Scientist: The target is a CpXC domain-containing protein, or one domain of it: MVKVKYKVACPFCKTQHESEIDMAYRKDKKFNVRKSNKNLHICKNEKCSKEFIVEIDSHGGVSSMPTKSAEKDGIFPWEMIVDGKIVSIEEN

The starting minibinder is: SREEERIEEEITEIMAELYRELRERFPEKESRRLREKALKRLRERPSLREPLEFARRMYRALMRSPEELIRLLN

The two are predicted to dock like this:
């Protein structure tokens, strides 16, 4: 198990967030994404406070995206995806 | 509906991967331009099933070559 620290922007207001998620490696050094690879956020910007999800793929790509509420604004979730970055990976 | 929610989630996952691959293969300005073209093509399709199939086509095309994606989007 490794602690993956990442930084990412809120897909609604672009406020930067830094957080972490525990992940496991596969034998081929890619992340095992079948278990834990997503983290739920509530934007820390008080004027926004919207929910969003961060996902880390098997290659270490980080993305933030809204939950399902974007449909009320006529904007699909895939139109709001924002790229993030891994900051560090630490052995637990 | 629950089926629609599953389809939206799958499209979102595919598009997130597509955008990552675009960033790795194209300069920033071009990757943003291609992202916008991909989004335009998804909006042209009225049902969720068709955007899902097109998102899959775009991803597969890019994995074959950047030129194949460009042709698909034109």
């Amino acid at each position: 198990m490794v602690k993956v620290k990442y930084k990412v922007a809120c897909p609604f207001c672009k406020t930067q967030h830094e957080s972490e998620i525990d992940m496991a490696y596969r034998k081929d050094k890619k992340f095992n994404v079948r278990k834990s690879n997503k983290n739920l956020h509530i934007c820390k910007n008080e004027k926004c406070s919207k929910e969003f999800i961060v996902e880390i793929d098997s290659h270490g790509g980080v993305s933030s995206m809204p939950t399902k509420s974007a449909e009320k604004d006529g904007i699909f979730p895939w139109e709001m995806i924002v790229d993030g970055k891994i900051v560090s990976i630490e052995e637990n | 509906s629950r089926e629609e929610e599953r389809i939206e989630e799958e499209i979102t996952e595919i598009m997130a991967e597509l955008y990552r691959e675009l960033r790795e293969r194209f300069p920033e300005k071009e990757s943003r331009r291609l992202r916008e073209k991909a989004l335009k093509r998804l909006r042209e399709r009225p049902s969720l099933r068709e955007p899902l199939e097109f998102a899959r086509r775009m991803y597969r095309a890019l994995m074959r070559s950047p030129e194949e994606l460009i042709r698909l989007l034109n």

Where do they meet?

Colleague: Binder E8, I11, M15, L39 and L42 surround target W78, while binder R20, R23 and R43 form salt bridges with target D57, D83 and E79, respectively. All structures and outcomes here are computed predictions rather than laboratory measurements.

Scientist: Binder E4, in helix 1, has no stable partner. How does E4R alter recognition?

Colleague: Predicted recognition is unchanged. Arginine only grazes target F76, so the start remains the working design.

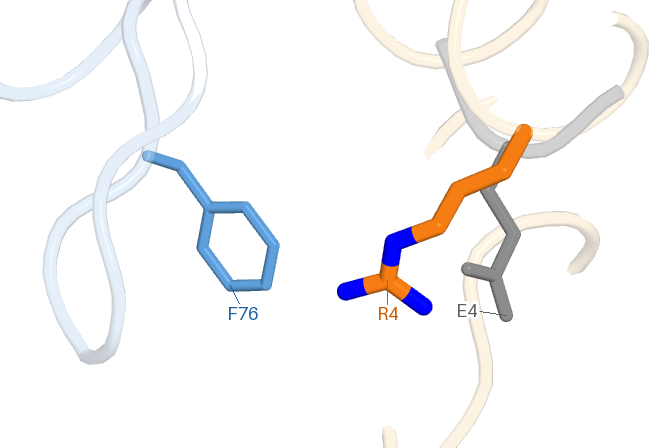
E4R appears near target F76, with the old side chain overlaid in gray, the new one orange and the target blue. Each close-up shows one of several predicted models, with close polar atoms joined by dashes; the text goes by what most predictions agree on, which may be fewer bonds.

Scientist: Binder I11 rests against target W78. How does I11W fare?

Colleague: Far worse, with no reliable pose predicted. The bulky indole probably cannot fit where isoleucine does.

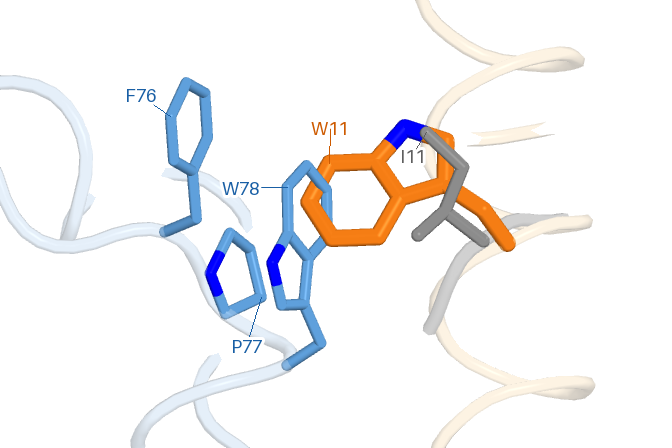
I11W is superimposed on the earlier pose beside target F76, P77 and W78.

Scientist: Binder Y19 touches target I81 and hydrogen-bonds to the target's W78 backbone. Is Y19F a poorer binder?

Colleague: No, it is predicted to be equivalent. The ring still meets target I81, suggesting the lost hydrogen bond adds little. The working design keeps tyrosine.

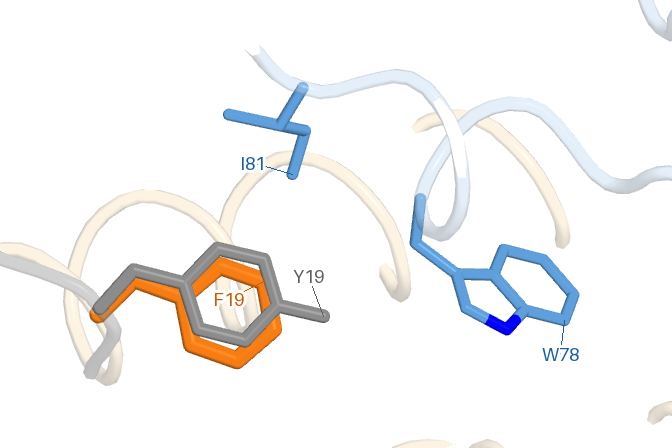
Y19F is shown with target W78 and I81.

Scientist: Binder E8 touches target W78, close to the target's similarly charged E71. Does binding drop with E8I?

Colleague: No, predicted binding climbs, and the edit is kept. Isoleucine contacts target E71, F76, P77 and W78, probably replacing repulsion with nonpolar packing.

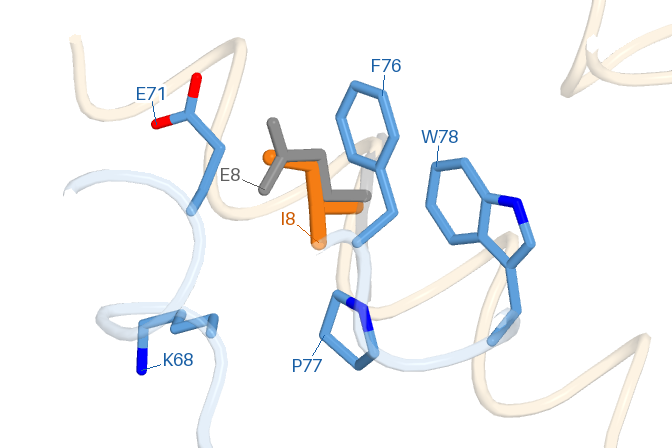
E8I is shown among target E71, F76, P77 and W78.

Scientist: Binder L39, in helix 2, lies against target W78 and E79. How does L39I bind?

Colleague: More tightly in the prediction, so it joins the working design. Isoleucine retains only target E79, while binder R35 gains a hydrogen bond to that residue's backbone. A small shift in packing may be responsible.

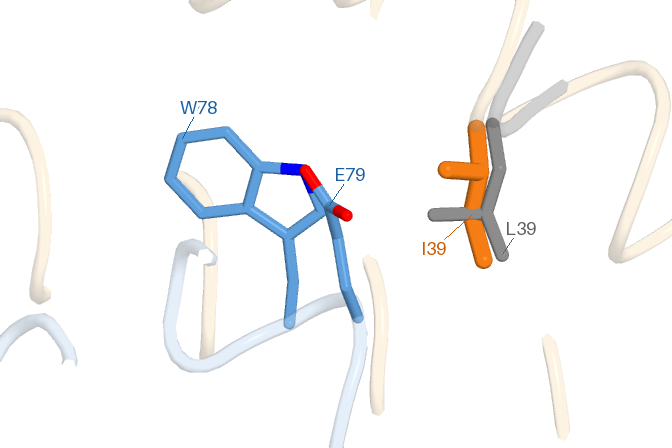
L39I appears beside target W78 and E79.

Scientist: Binder E13 pairs with target K38 but sits near the target's acidic E55. What does E13Q do to recognition?

Colleague: Modelled recognition is unchanged, and glutamate stays. Glutamine just brushes target E55; losing both attraction and repulsion may cancel out.

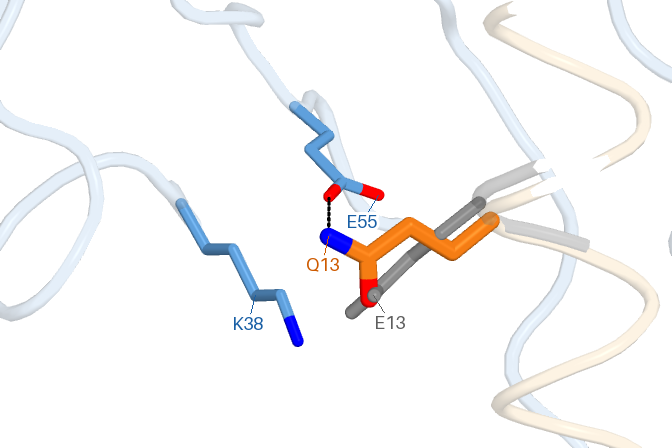
E13Q is drawn with target K38 and E55.

Scientist: Binder E68, in helix 4, makes no lasting target contact. How does E68A fare?

Colleague: It is predicted to fare worse. Alanine makes none either, so the contacts offer no explanation.

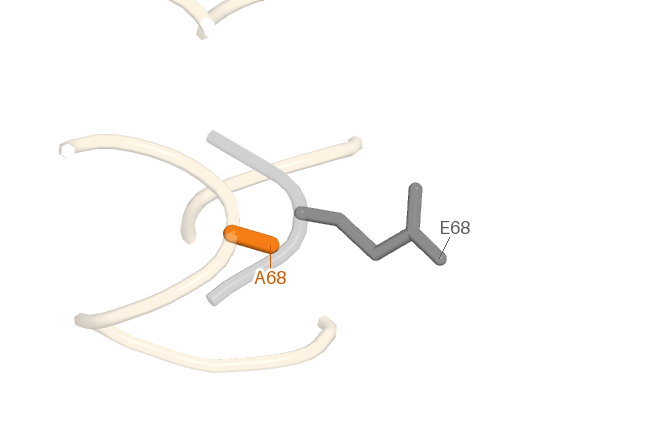
E68A is shown with no target residue nearby.

Scientist: Binder E24, in helix 1, also lacks a partner. Is E24R a poorer binder?

Colleague: No, it is a better predicted binder and becomes the working design. Arginine forms a salt bridge with target D57 and leans on target H59. Binder R20 leaves that histidine, gaining a salt bridge to target E55 and a hydrogen bond to target S63. Positive charge likely suits this acidic patch.

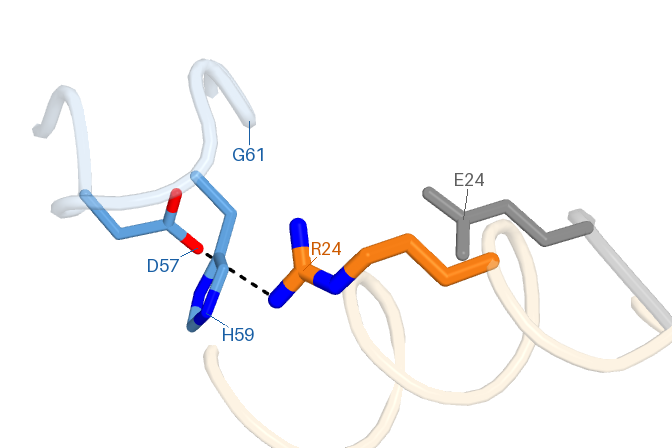
E24R appears with target D57, H59 and G61.

Scientist: Binder R24 now holds target D57 and H59. Does binding drop with R24K?

Colleague: Yes, computed binding drops. Lysine holds neither, although binder L48 gains contact with target F76. Arginine's reach and broad guanidinium group seem to matter beyond charge alone.

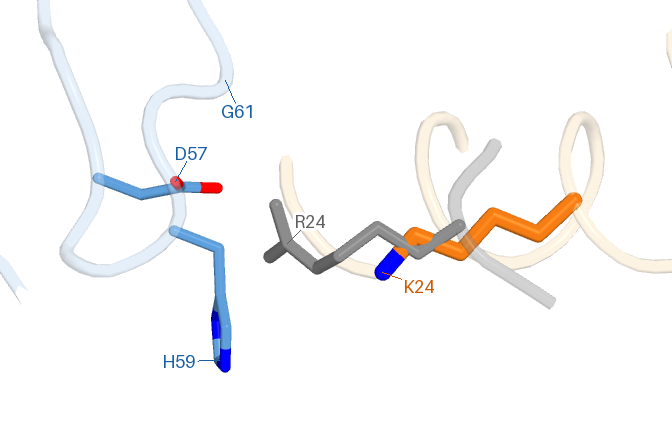
R24K is shown near target D57, H59 and G61.

Scientist: Binder P51, in helix 3, has no settled target contact. How does P51K bind?

Colleague: About like the working design, by prediction, so proline stays. Lysine reaches target F76 and W78, but binder I8 loses that tryptophan, perhaps an even trade.

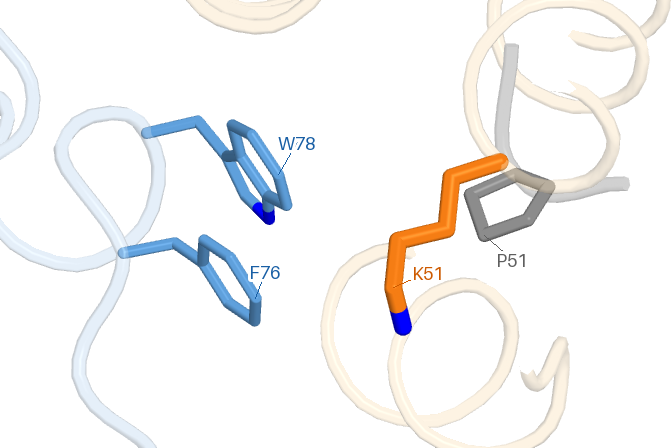
P51K appears beside target F76 and W78.

Scientist: Binder R23 pairs with target D83, binder R24 engages target D57 and H59, and binder L42 touches target W78. How does R23I/R24L/L42V alter recognition?

Colleague: Predicted recognition worsens greatly. Valine still meets target W78, but isoleucine only skims target D83 and leucine has no partner. Binder R20 also loses target E55, now close to binder E13. The lost salt bridges are a plausible cause, though no edit is isolated.

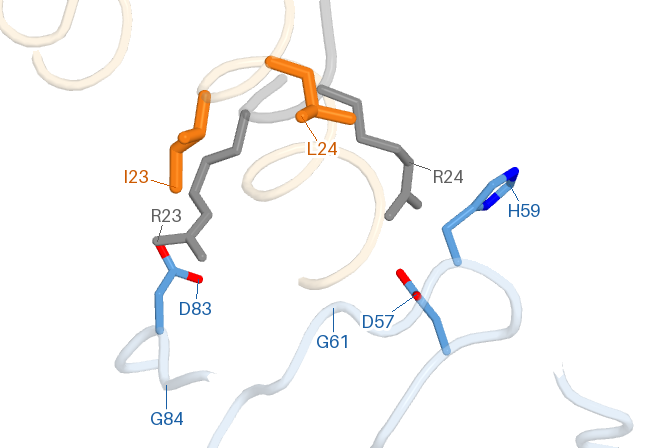
R23I and R24L are drawn with target D57, H59 and D83.

Scientist: Binder R20 bridges target E55 and D57, touches target G61 and hydrogen-bonds to target S63. How does R20L fare?

Colleague: About equally in the prediction, so arginine remains. Leucine keeps the packing against target D57 and G61, while binder E17 comes near that aspartate. Packing may matter more here than the polar contacts.

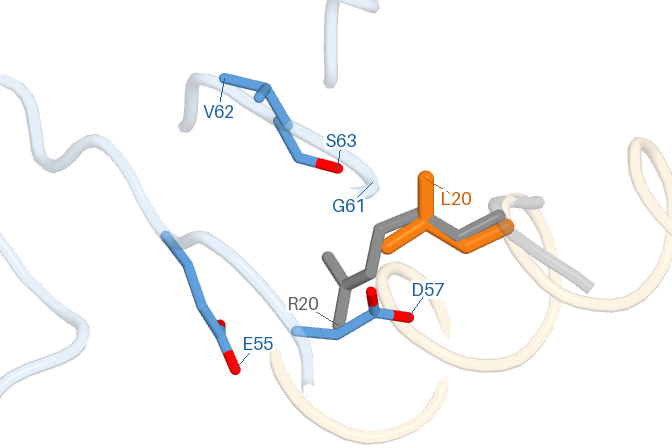
R20L is shown among target E55, D57, G61 and S63.

Scientist: Binder Y19 contacts target W78 and I81, binder I39 touches target E79, and binder loop residue R45 has no partner. Is Y19F/I39L/R45M a poorer binder?

Colleague: No, it is predicted to bind better, and all three edits are kept. Phenylalanine retains target I81 without the hydrogen bond, leucine meets target W78 and E79, and methionine finds no partner. Binder I8 and L48 gain contact with target F76. Fuller aromatic packing may help, but no single edit earns the credit: earlier, Y19F alone is neutral and isoleucine is favored at 39.

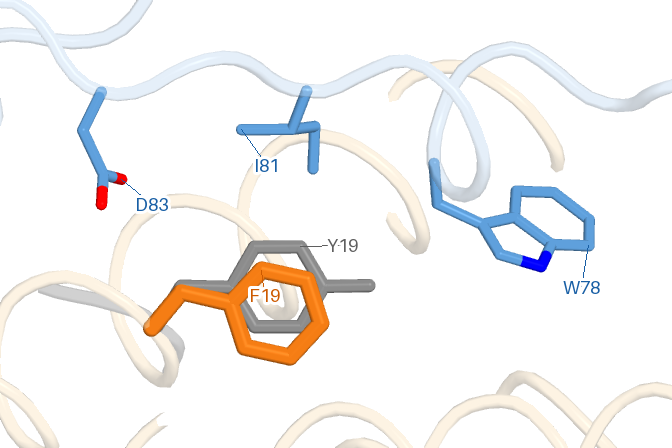
Y19F appears with target W78, I81 and D83.

Scientist: Binder E44, in helix 2, has no persistent target contact. Does binding drop with E44G?

Colleague: No, predicted binding holds steady, probably because glycine also stays out of the interface. The edit is not kept.

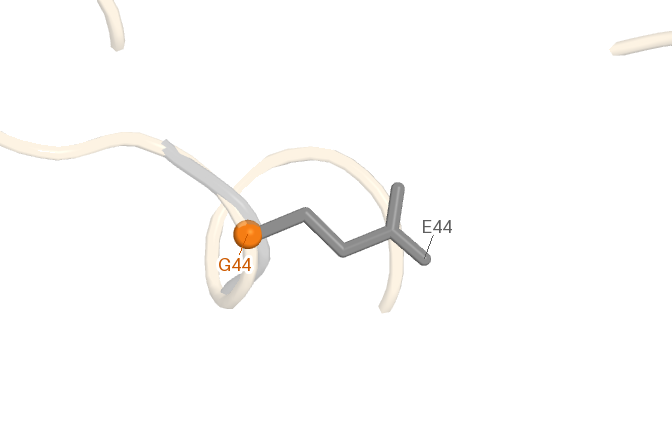
E44G is shown with no target residue in range.

Scientist: Binder F19 touches target I81, binder R24 holds target D57 and H59, and binder L42 meets target W78. How does F19W/R24T/L42I bind?

Colleague: Far more weakly, by prediction. Tryptophan and isoleucine keep their positions' partners, but threonine loses both. Removing that arginine likely contributes, though the other shape changes may too.

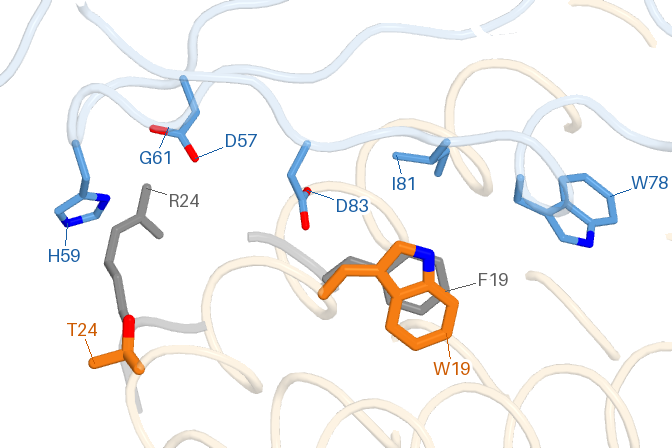
F19W and R24T are drawn with target D57, H59, W78 and I81.

Scientist: Binder R25, P51 and I70 all lack stable target contacts. How does R25K/P51K/I70V alter recognition?

Colleague: Computed recognition is unchanged, as is the working design. Of the three, only binder K51 reaches the target, at W78, while binder A16 loses target M65, possibly offsetting the gain.

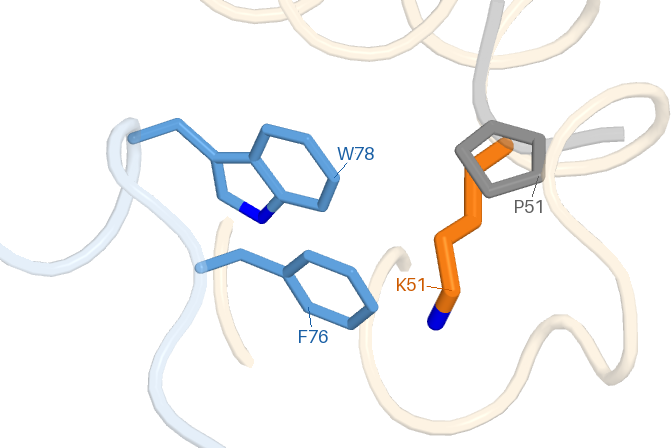
P51K is shown next to target F76 and W78.

Scientist: Which design is best overall?

Colleague: The one carrying E8I/Y19F/E24R/R45M, with leucine restored at 39. Its interface is confidently modelled, and it is predicted to bind far better than the start: SREEERIIEEITEIMAELFRELRRRFPEKESRRLREKALKRLREMPSLREPLEFARRMYRALMRSPEELIRLLN

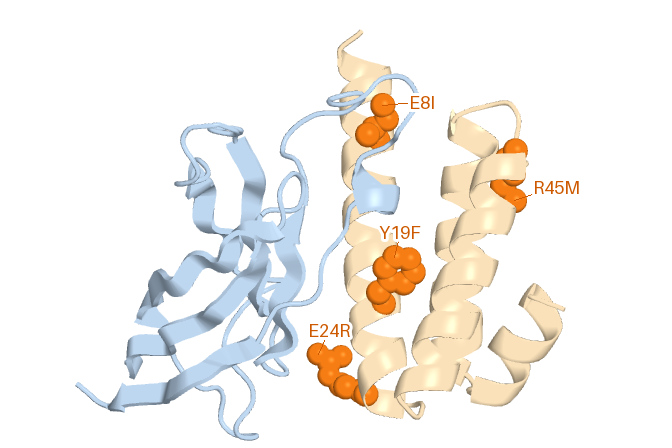
The final complex shows the target in pale blue, the binder in pale orange and the changed side chains as orange spheres.

Scientist: What does this target want from a binder?

Colleague: The predictions favor nonpolar packing around target F76, P77 and W78, supplied by binder I8, I11, M15, L42, L48 and leucine or isoleucine at 39, depending on context. Phenylalanine or tyrosine at binder 19 covers target I81. They also favor arginine at binder 24, facing target D57. Binder R23 and R43 pair with target D83 and E79, though neither is tested alone, while binder 20 tolerates leucine.

On the binder, they disfavor glutamate at 8 or 24, tryptophan at 11, and even lysine in place of R24. Positions outside the interface also need care, as E68A suggests.